Engineer: Which surface of the target does this nanobody cover?

Analyst: The target is a type II toxin-antitoxin system RelE/ParE family toxin, and the nanobody covers its N-terminal strand and the neighboring helices. Every structure and outcome here is a model's prediction, plausible but untested by experiment.

Engineer: Here are the sequences, numbered sequentially along each chain rather than by an antibody scheme.

Target: MFHLLIEQEQVDKINSFDEKSRRITKEKLLSLRENPYPGKRGDKEKLCLKDGYVLYRLHIGRTWTAFYRIYDEDKAVKILDVMPIEQAHKKYGHFRSFSE

Starting nanobody: EVQLVESGGGLVQPGGSLRLSCAASGFTISRNSIAWFRQAPGKEREGVSGILGGGLFTYYADSVKGRFTISSDNAKNTVYLQMNSLRPEDTAVYYCARSNLLLINSLYEELYDYWGKGTLVTVSS

The predicted pose of the binder on its target:
Amino acid sequence: MFHLLIEQEQVDKINSFDEKSRRITKEKLLSLRENPYPGKRGDKEKLCLKDGYVLYRLHIGRTWTAFYRIYDEDKAVKILDVMPIEQAHKKYGHFRSFSE
Amino acid sequence: EVQLVESGGGLVQPGGSLRLSCAASGFTISRNSIAWFRQAPGKEREGVSGILGGGLFTYYADSVKGRFTISSDNAKNTVYLQMNSLRPEDTAVYYCARSNLLLINSLYEELYDYWGKGTLVTVSS
């Protein structure tokens, strides 16, 4: 199973959601521990960004999208951003690099 | 300066309840991952439950799910473990631990860098 990490800013953001959105978001994010890769369910997508970075997108209900990276060697997933679907395409290609 | 002090352990009969406390100082529990681990005599230390974001995410080992509840009081900088329906196999020294990683689901001992001294829980058979 994968270790799940999250950015503090996203913890604060999810805490601000209404109860239903918060519950659904938590459940969907937790599902990434079993399998973070795209499959037959169609709720996860691989994105190849500029600079050769690989990013993944998880659909959360009909309203939210989460962006994450997979660190396969460490068996880790880092949740980077959670946002409304209509805003997700504006963030396309605008993503912070991670220094670890 | 970072300290974790566990309390609330003791002797209890099977089916009983206890509440453990983990008082933290030198850091803010709401911005860290805090977990409970336990070690029974002659056994390896194992993860019990974890909490992140002052309660946004909570996680439980399968062996305690439905019986134990982790919670926090951020104003008191304290994490709690409510243990219900206790069994003899829950007998162990219980440790509170902190990670500076924001871990949602991981109770792997090596990811936690600060540890309390532990509090003994004995469930008599």

How do they meet?

Analyst: The binder's CDR3 runs along the target's strand, with Leu102 and Ile104 making backbone hydrogen bonds to target Ile6 and Leu4. CDR2 rests against the helices, and Arg31 in CDR1 touches target Gln8. Each mutant is built on and compared with the template, meaning the best binder so far.

Engineer: What does S106Q in CDR3 do?

Analyst: The predicted effect is negative. Ser106 lies against target His3 and hydrogen-bonds to it, whereas the mutant has no reliable docked position. Glutamine may be too long for that close polar contact.

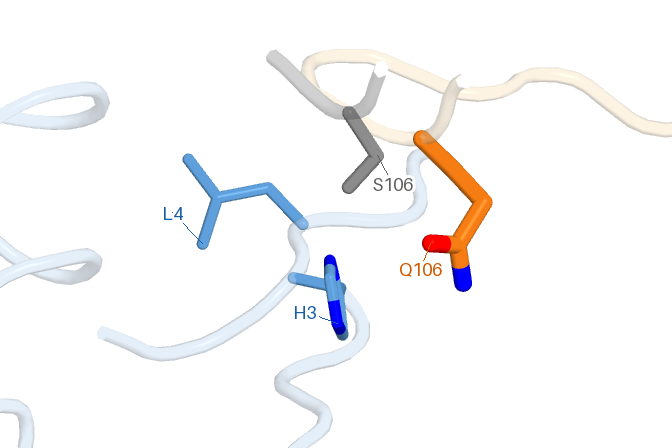
S106Q near target His3 and Leu4, with the old side chain gray, the new one orange and target residues blue. Throughout, dashed lines are the polar contacts of just the one model drawn; the text counts only contacts that most of the models share.

Engineer: What about F57Y in CDR2, with L101P and I104A in CDR3?

Analyst: Predicted binding is weaker, and the model cannot settle on a complex. In the template, Phe57 touches target Lys26, Leu101 touches target Leu5, and Ile104 nestles among target Leu4, Ile6 and Leu30. Alanine would leave that hydrophobic space underfilled and proline could distort the loop, but the mutations cannot be judged separately.

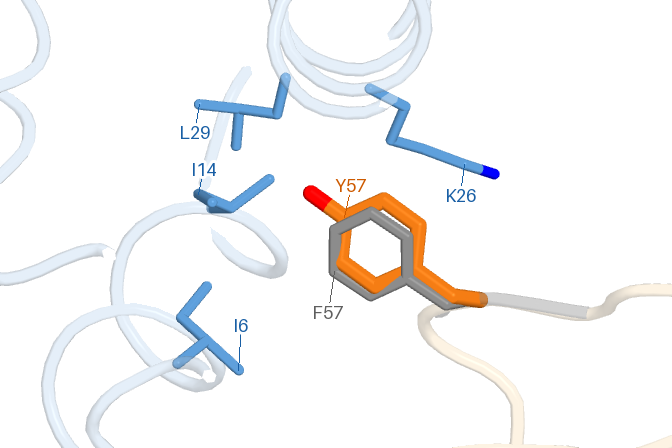
F57Y overlaid on the template's pose, with target Ile6, Ile14, Lys26 and Leu29.

Engineer: And L52M in CDR2, together with L101K?

Analyst: This mutant is predicted to bind more tightly, so it becomes the template. Leu52 only grazes target Ile6, while Met52 settles against both Ile6 and Val11. Lys101 keeps the contact with target Leu5, presumably through the hydrocarbon part of its side chain. Methionine's longer reach is a plausible explanation, although neither mutation appears alone.

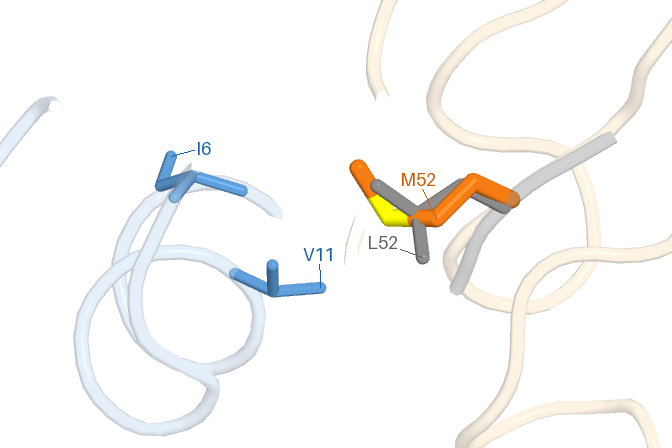
L52M beside target Ile6 and Val11.

Engineer: How does L102F fare in CDR3?

Analyst: Predicted binding is essentially unchanged, and Leu102 stays. Both residues make the backbone hydrogen bond to target Ile6 and touch Ile6 and Gln8. The ring also reaches target Val11, so there seems to be room for it, but an added contact need not bring a gain.

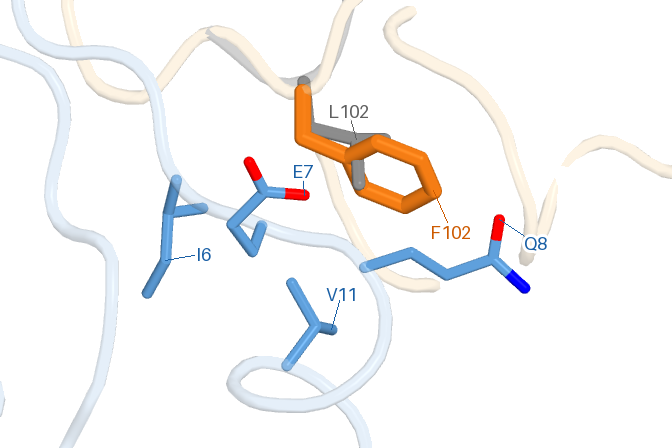
L102F with target Ile6, Glu7, Gln8 and Val11.

Engineer: Suppose CDR3 takes N105D and Y108D.

Analyst: The calculation disfavors the pair. Asn105 hydrogen-bonds to the backbone of target Phe2 and Leu4 and touches Leu4 and Arg33. Asp105 forms a salt bridge with Arg33 but gives up the rest, perhaps because its side chain cannot donate a hydrogen bond. Asp108 loses tyrosine's contact with target His3, and binder Leu103 comes away from target Leu5. The salt bridge apparently does not repay those losses.

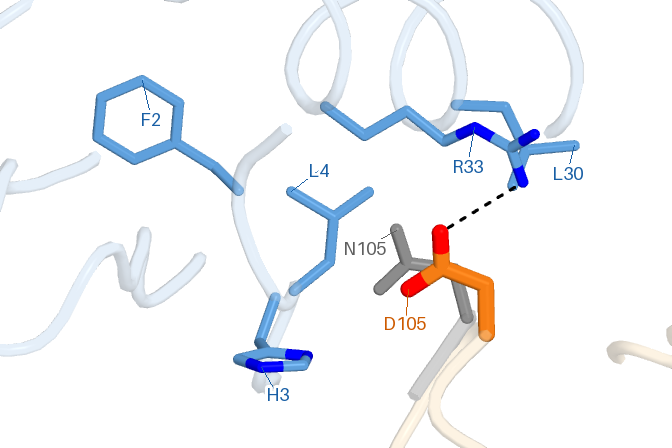
N105D with target Phe2, His3, Leu4, Leu30 and Arg33.

Engineer: What happens with L56I in CDR2?

Analyst: It is predicted to bind more weakly. Leu56 fits among target Val11, Ile14, Asn15, Arg22 and Lys26. Isoleucine keeps the backbone hydrogen bond to Lys26, but its side chain meets only Asn15. Since the residues are isomers, shape is the likely cause: branching next to the backbone seems to fill this hollow poorly.

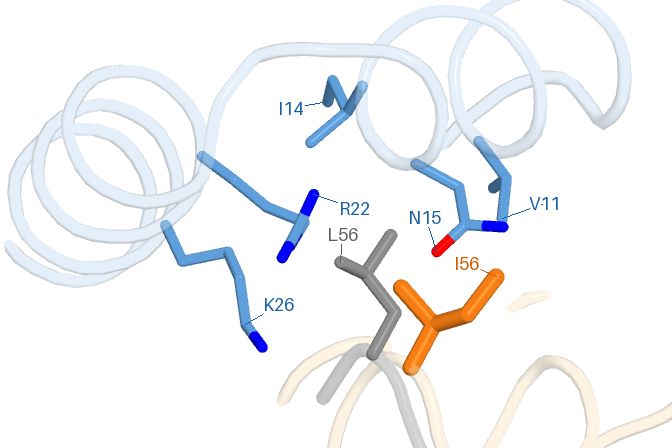
L56I among target Val11, Ile14, Asn15, Arg22 and Lys26.

Engineer: How about L103G with S106Y, both in CDR3?

Analyst: The predicted effect is strongly negative, with no dependable binding mode. Glycine removes the side chain that covers target Leu5 and loosens the backbone, while tyrosine puts a large ring where serine bonds to target His3. Either could be responsible.

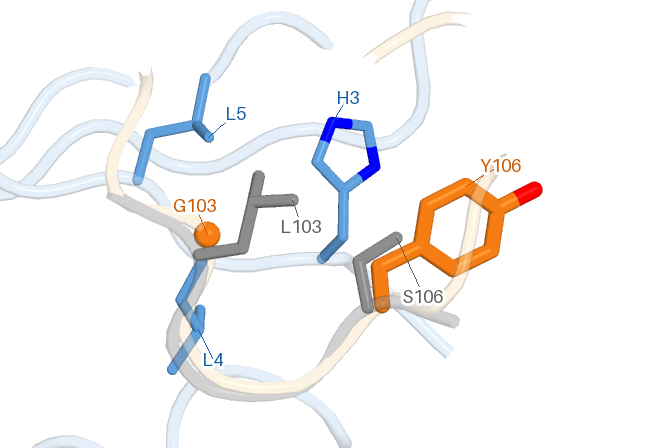
L103G and S106Y along target His3, Leu4 and Leu5.

Engineer: Take G53F and F57Y in CDR2, plus L102P.

Analyst: Predicted binding is much weaker, and the binder's placement becomes uncertain. Gly53 skims target Val11 and Asn15, where a ring may not fit, and Tyr57 adds a hydroxyl to the ring beside target Lys26. Proline lacks an amide hydrogen, so it could disrupt the backbone pairing with target Ile6. These remain suspects, since all arrive together.

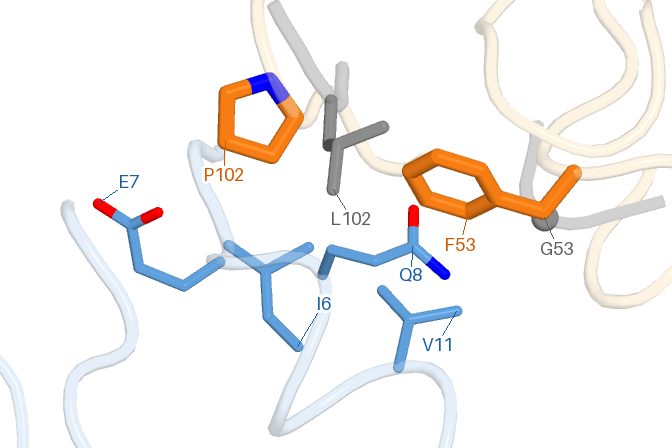
L102P and G53F with target Ile6, Glu7, Gln8 and Val11.

Engineer: What does S106Q do on the template carrying Met52 and Lys101?

Analyst: It is disfavored by the calculation here too. This time there is a structure to inspect: Gln106 still touches target His3, but trades serine's hydrogen bond to it for one to the backbone of target Phe2. Binder Tyr108 also loses its His3 contact. The longer side chain seems to unsettle the arrangement around the histidine.

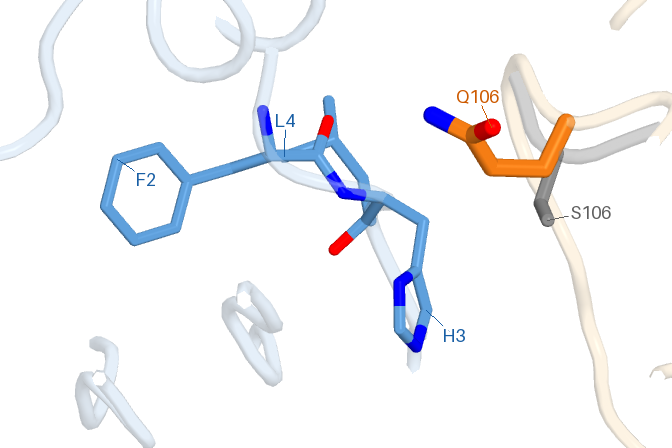
S106Q with target Phe2, His3 and Leu4.

Engineer: What comes of L56N, L103Y and Y108W?

Analyst: This mutant is predicted to bind far more weakly, and it yields no trustworthy complex. Asparagine puts a polar amide into the partly hydrophobic hollow by target Val11 and Ile14. The other mutations add bulk where the binder meets target Leu5 and His3. How much each matters is unresolved.

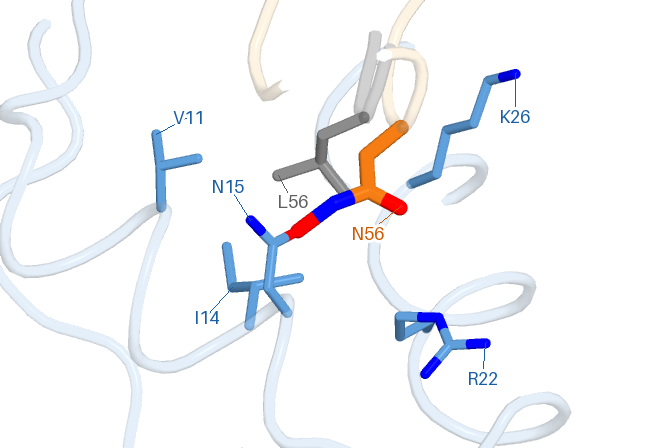
L56N with target Val11, Ile14, Asn15, Arg22 and Lys26.

Engineer: And L56T by itself?

Analyst: Its predicted effect is negative. Threonine touches target Val11 and Asn15, gains a hydrogen bond to Asn15 and keeps the backbone bond to Lys26. However, it loses leucine's packing against target Ile14, Arg22 and Lys26. Like isoleucine it branches early, which again suggests that leucine's reach matters.

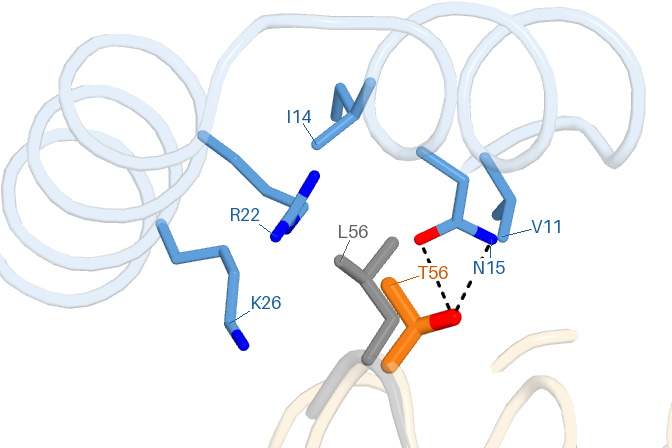
L56T among target Val11, Ile14, Asn15, Arg22 and Lys26.

Engineer: Consider F57E and Y59D in CDR2, with K101L restoring the original leucine.

Analyst: The calculation strongly disfavors them and finds no convincing way to dock the mutant. Phe57 leans on target Lys26 and Tyr59 brushes target Arg33, so acids might look complementary, but they replace broad aromatic surfaces with groups that are costly to bury. Leucine at 101 already contacts target Leu5 in the starting design, making the acids the likelier cause.

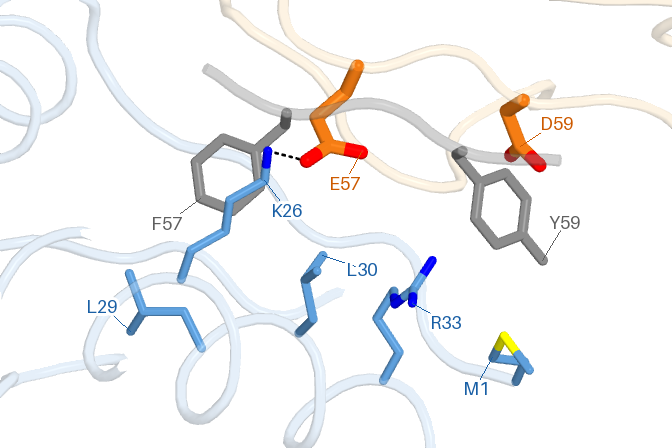
F57E and Y59D with target Met1, Lys26, Leu29, Leu30 and Arg33.

Engineer: What about F57Q alone?

Analyst: Predicted binding is much weaker, with no well-defined complex. Here the loss belongs to a single position. Phenylalanine probably lies against the hydrocarbon stem of target Lys26, supplying a flat, nonpolar face that glutamine lacks.

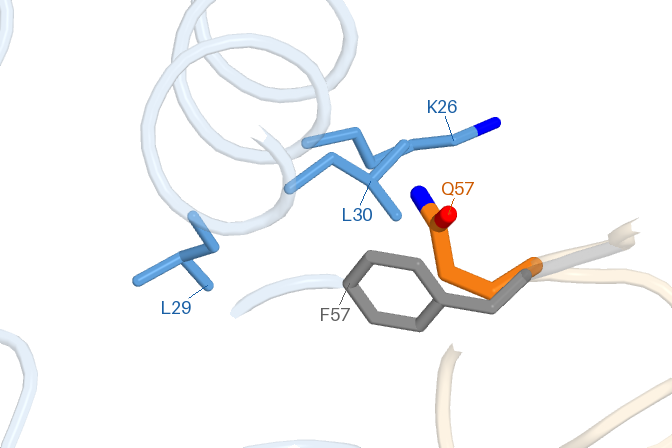
F57Q overlaid on the template's pose, with target Lys26, Leu29 and Leu30.

Engineer: How do L102F and I104F behave together?

Analyst: The predicted effect is strongly negative, and the docking is unreliable. L102F alone is neutral, which points to I104F or to the combination. A rigid ring may be too wide for the space Ile104 occupies among target Leu4, Ile6 and Leu30, and crowding could disturb the backbone pairing.

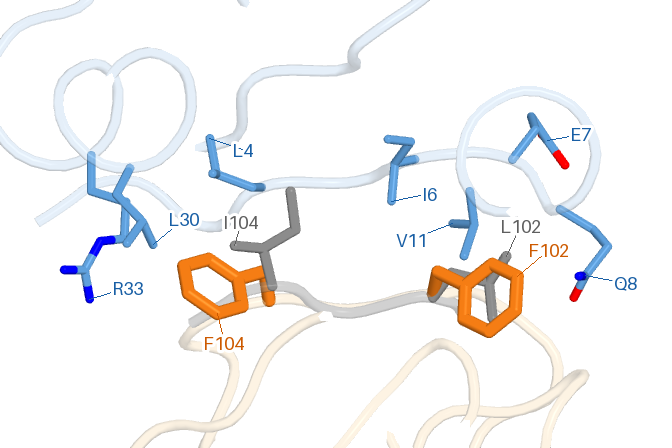
L102F and I104F with target Leu4, Ile6, Glu7, Gln8, Val11, Leu30 and Arg33.

Engineer: What of R31K in CDR1, with L103I and I104S?

Analyst: The mutant is predicted to bind far more weakly, and no clear pose emerges. Lysine keeps the charge beside target Gln8, and isoleucine keeps a hydrophobic group by target Leu5. Serine is the most drastic change, small and polar amid target Leu4, Ile6 and Leu30, though its role is not isolated.

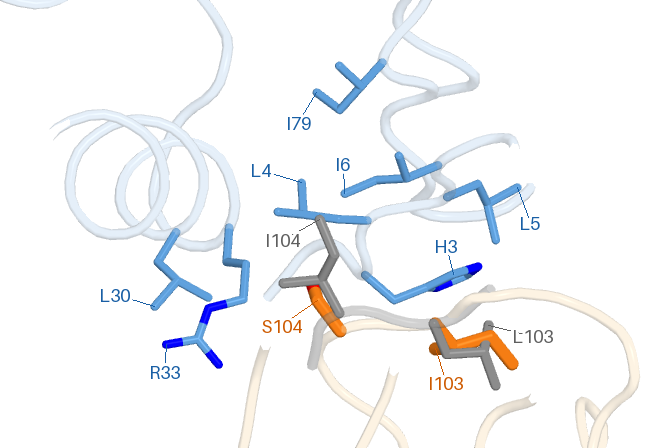
I104S and L103I with target His3, Leu4, Leu5, Ile6, Leu30, Arg33 and Ile79.

Engineer: And I104M on its own?

Analyst: Predicted binding is much stronger, and this mutant becomes the template. Met104 keeps the backbone hydrogen bond to target Leu4 and the contacts with Leu4, Ile6 and Leu30, while extending to Leu29. Binder Leu111 also gains a contact with target His3. A slender, flexible, nonpolar chain seems to reach deeper without crowding, which would fit the setbacks in mutants carrying alanine, serine or phenylalanine here.

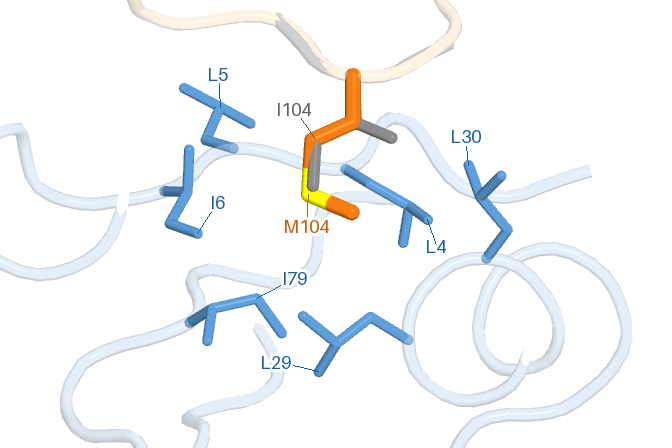
I104M with target Leu4, Leu5, Ile6, Leu29, Leu30 and Ile79.

Engineer: What about S33T in CDR1, with E110R and L111F in CDR3?

Analyst: The set is favored by the calculation and is carried forward. Binder positions 33 and 110 make no lasting target contact before or after, and Phe111 touches target His3 as leucine does. An aromatic ring may suit histidine better, but the contacts do not explain the gain or assign it to one mutation.

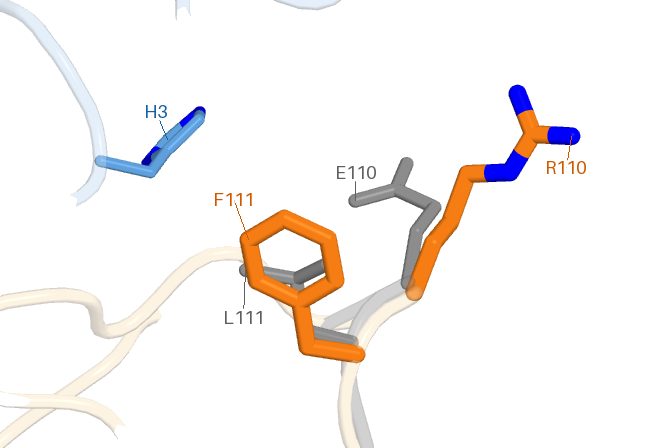
L111F and E110R with target His3.

Engineer: Where does that leave the design?

Analyst: That mutant is the best overall, carrying S33T, L52M, L101K, I104M, E110R and L111F. It is predicted to bind much more tightly than the starting nanobody, with a confidently modelled interface.

Final nanobody: EVQLVESGGGLVQPGGSLRLSCAASGFTISRNTIAWFRQAPGKEREGVSGIMGGGLFTYYADSVKGRFTISSDNAKNTVYLQMNSLRPEDTAVYYCARSNKLLMNSLYERFYDYWGKGTLVTVSS

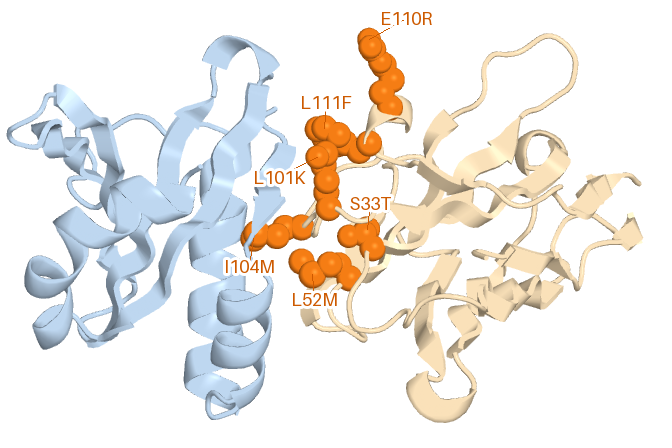
The final complex, with the target pale blue, the binder pale orange and side chains that differ from the start as orange spheres.

Engineer: So what does this target want from a binder?

Analyst: The predictions favor a CDR3 whose backbone pairs with target Ile6 and Leu4 through positions 102 and 104, with a long, flexible, nonpolar side chain at 104 reaching target Leu29 and Leu30. Position 102 accepts leucine or phenylalanine, and Leu103 and Lys101 cover target Leu5. The start of the strand suits Asn105 bonding to its backbone and a small Ser106 bonding to target His3, flanked by the binder's Tyr108 and Phe111.

On the helices, they favor leucine's shape at binder position 56 and phenylalanine at 57, against target Lys26 and Leu30. Met52 by target Val11 belongs to a favored pair.

They disfavor early branching at 56 and glutamine at 57 or 106. On evidence from combined mutations only, it also seems best to avoid proline or glycine in the pairing stretch, small or aromatic residues at 104, and acids that sacrifice packing or backbone hydrogen bonds to approach the target's positive charges.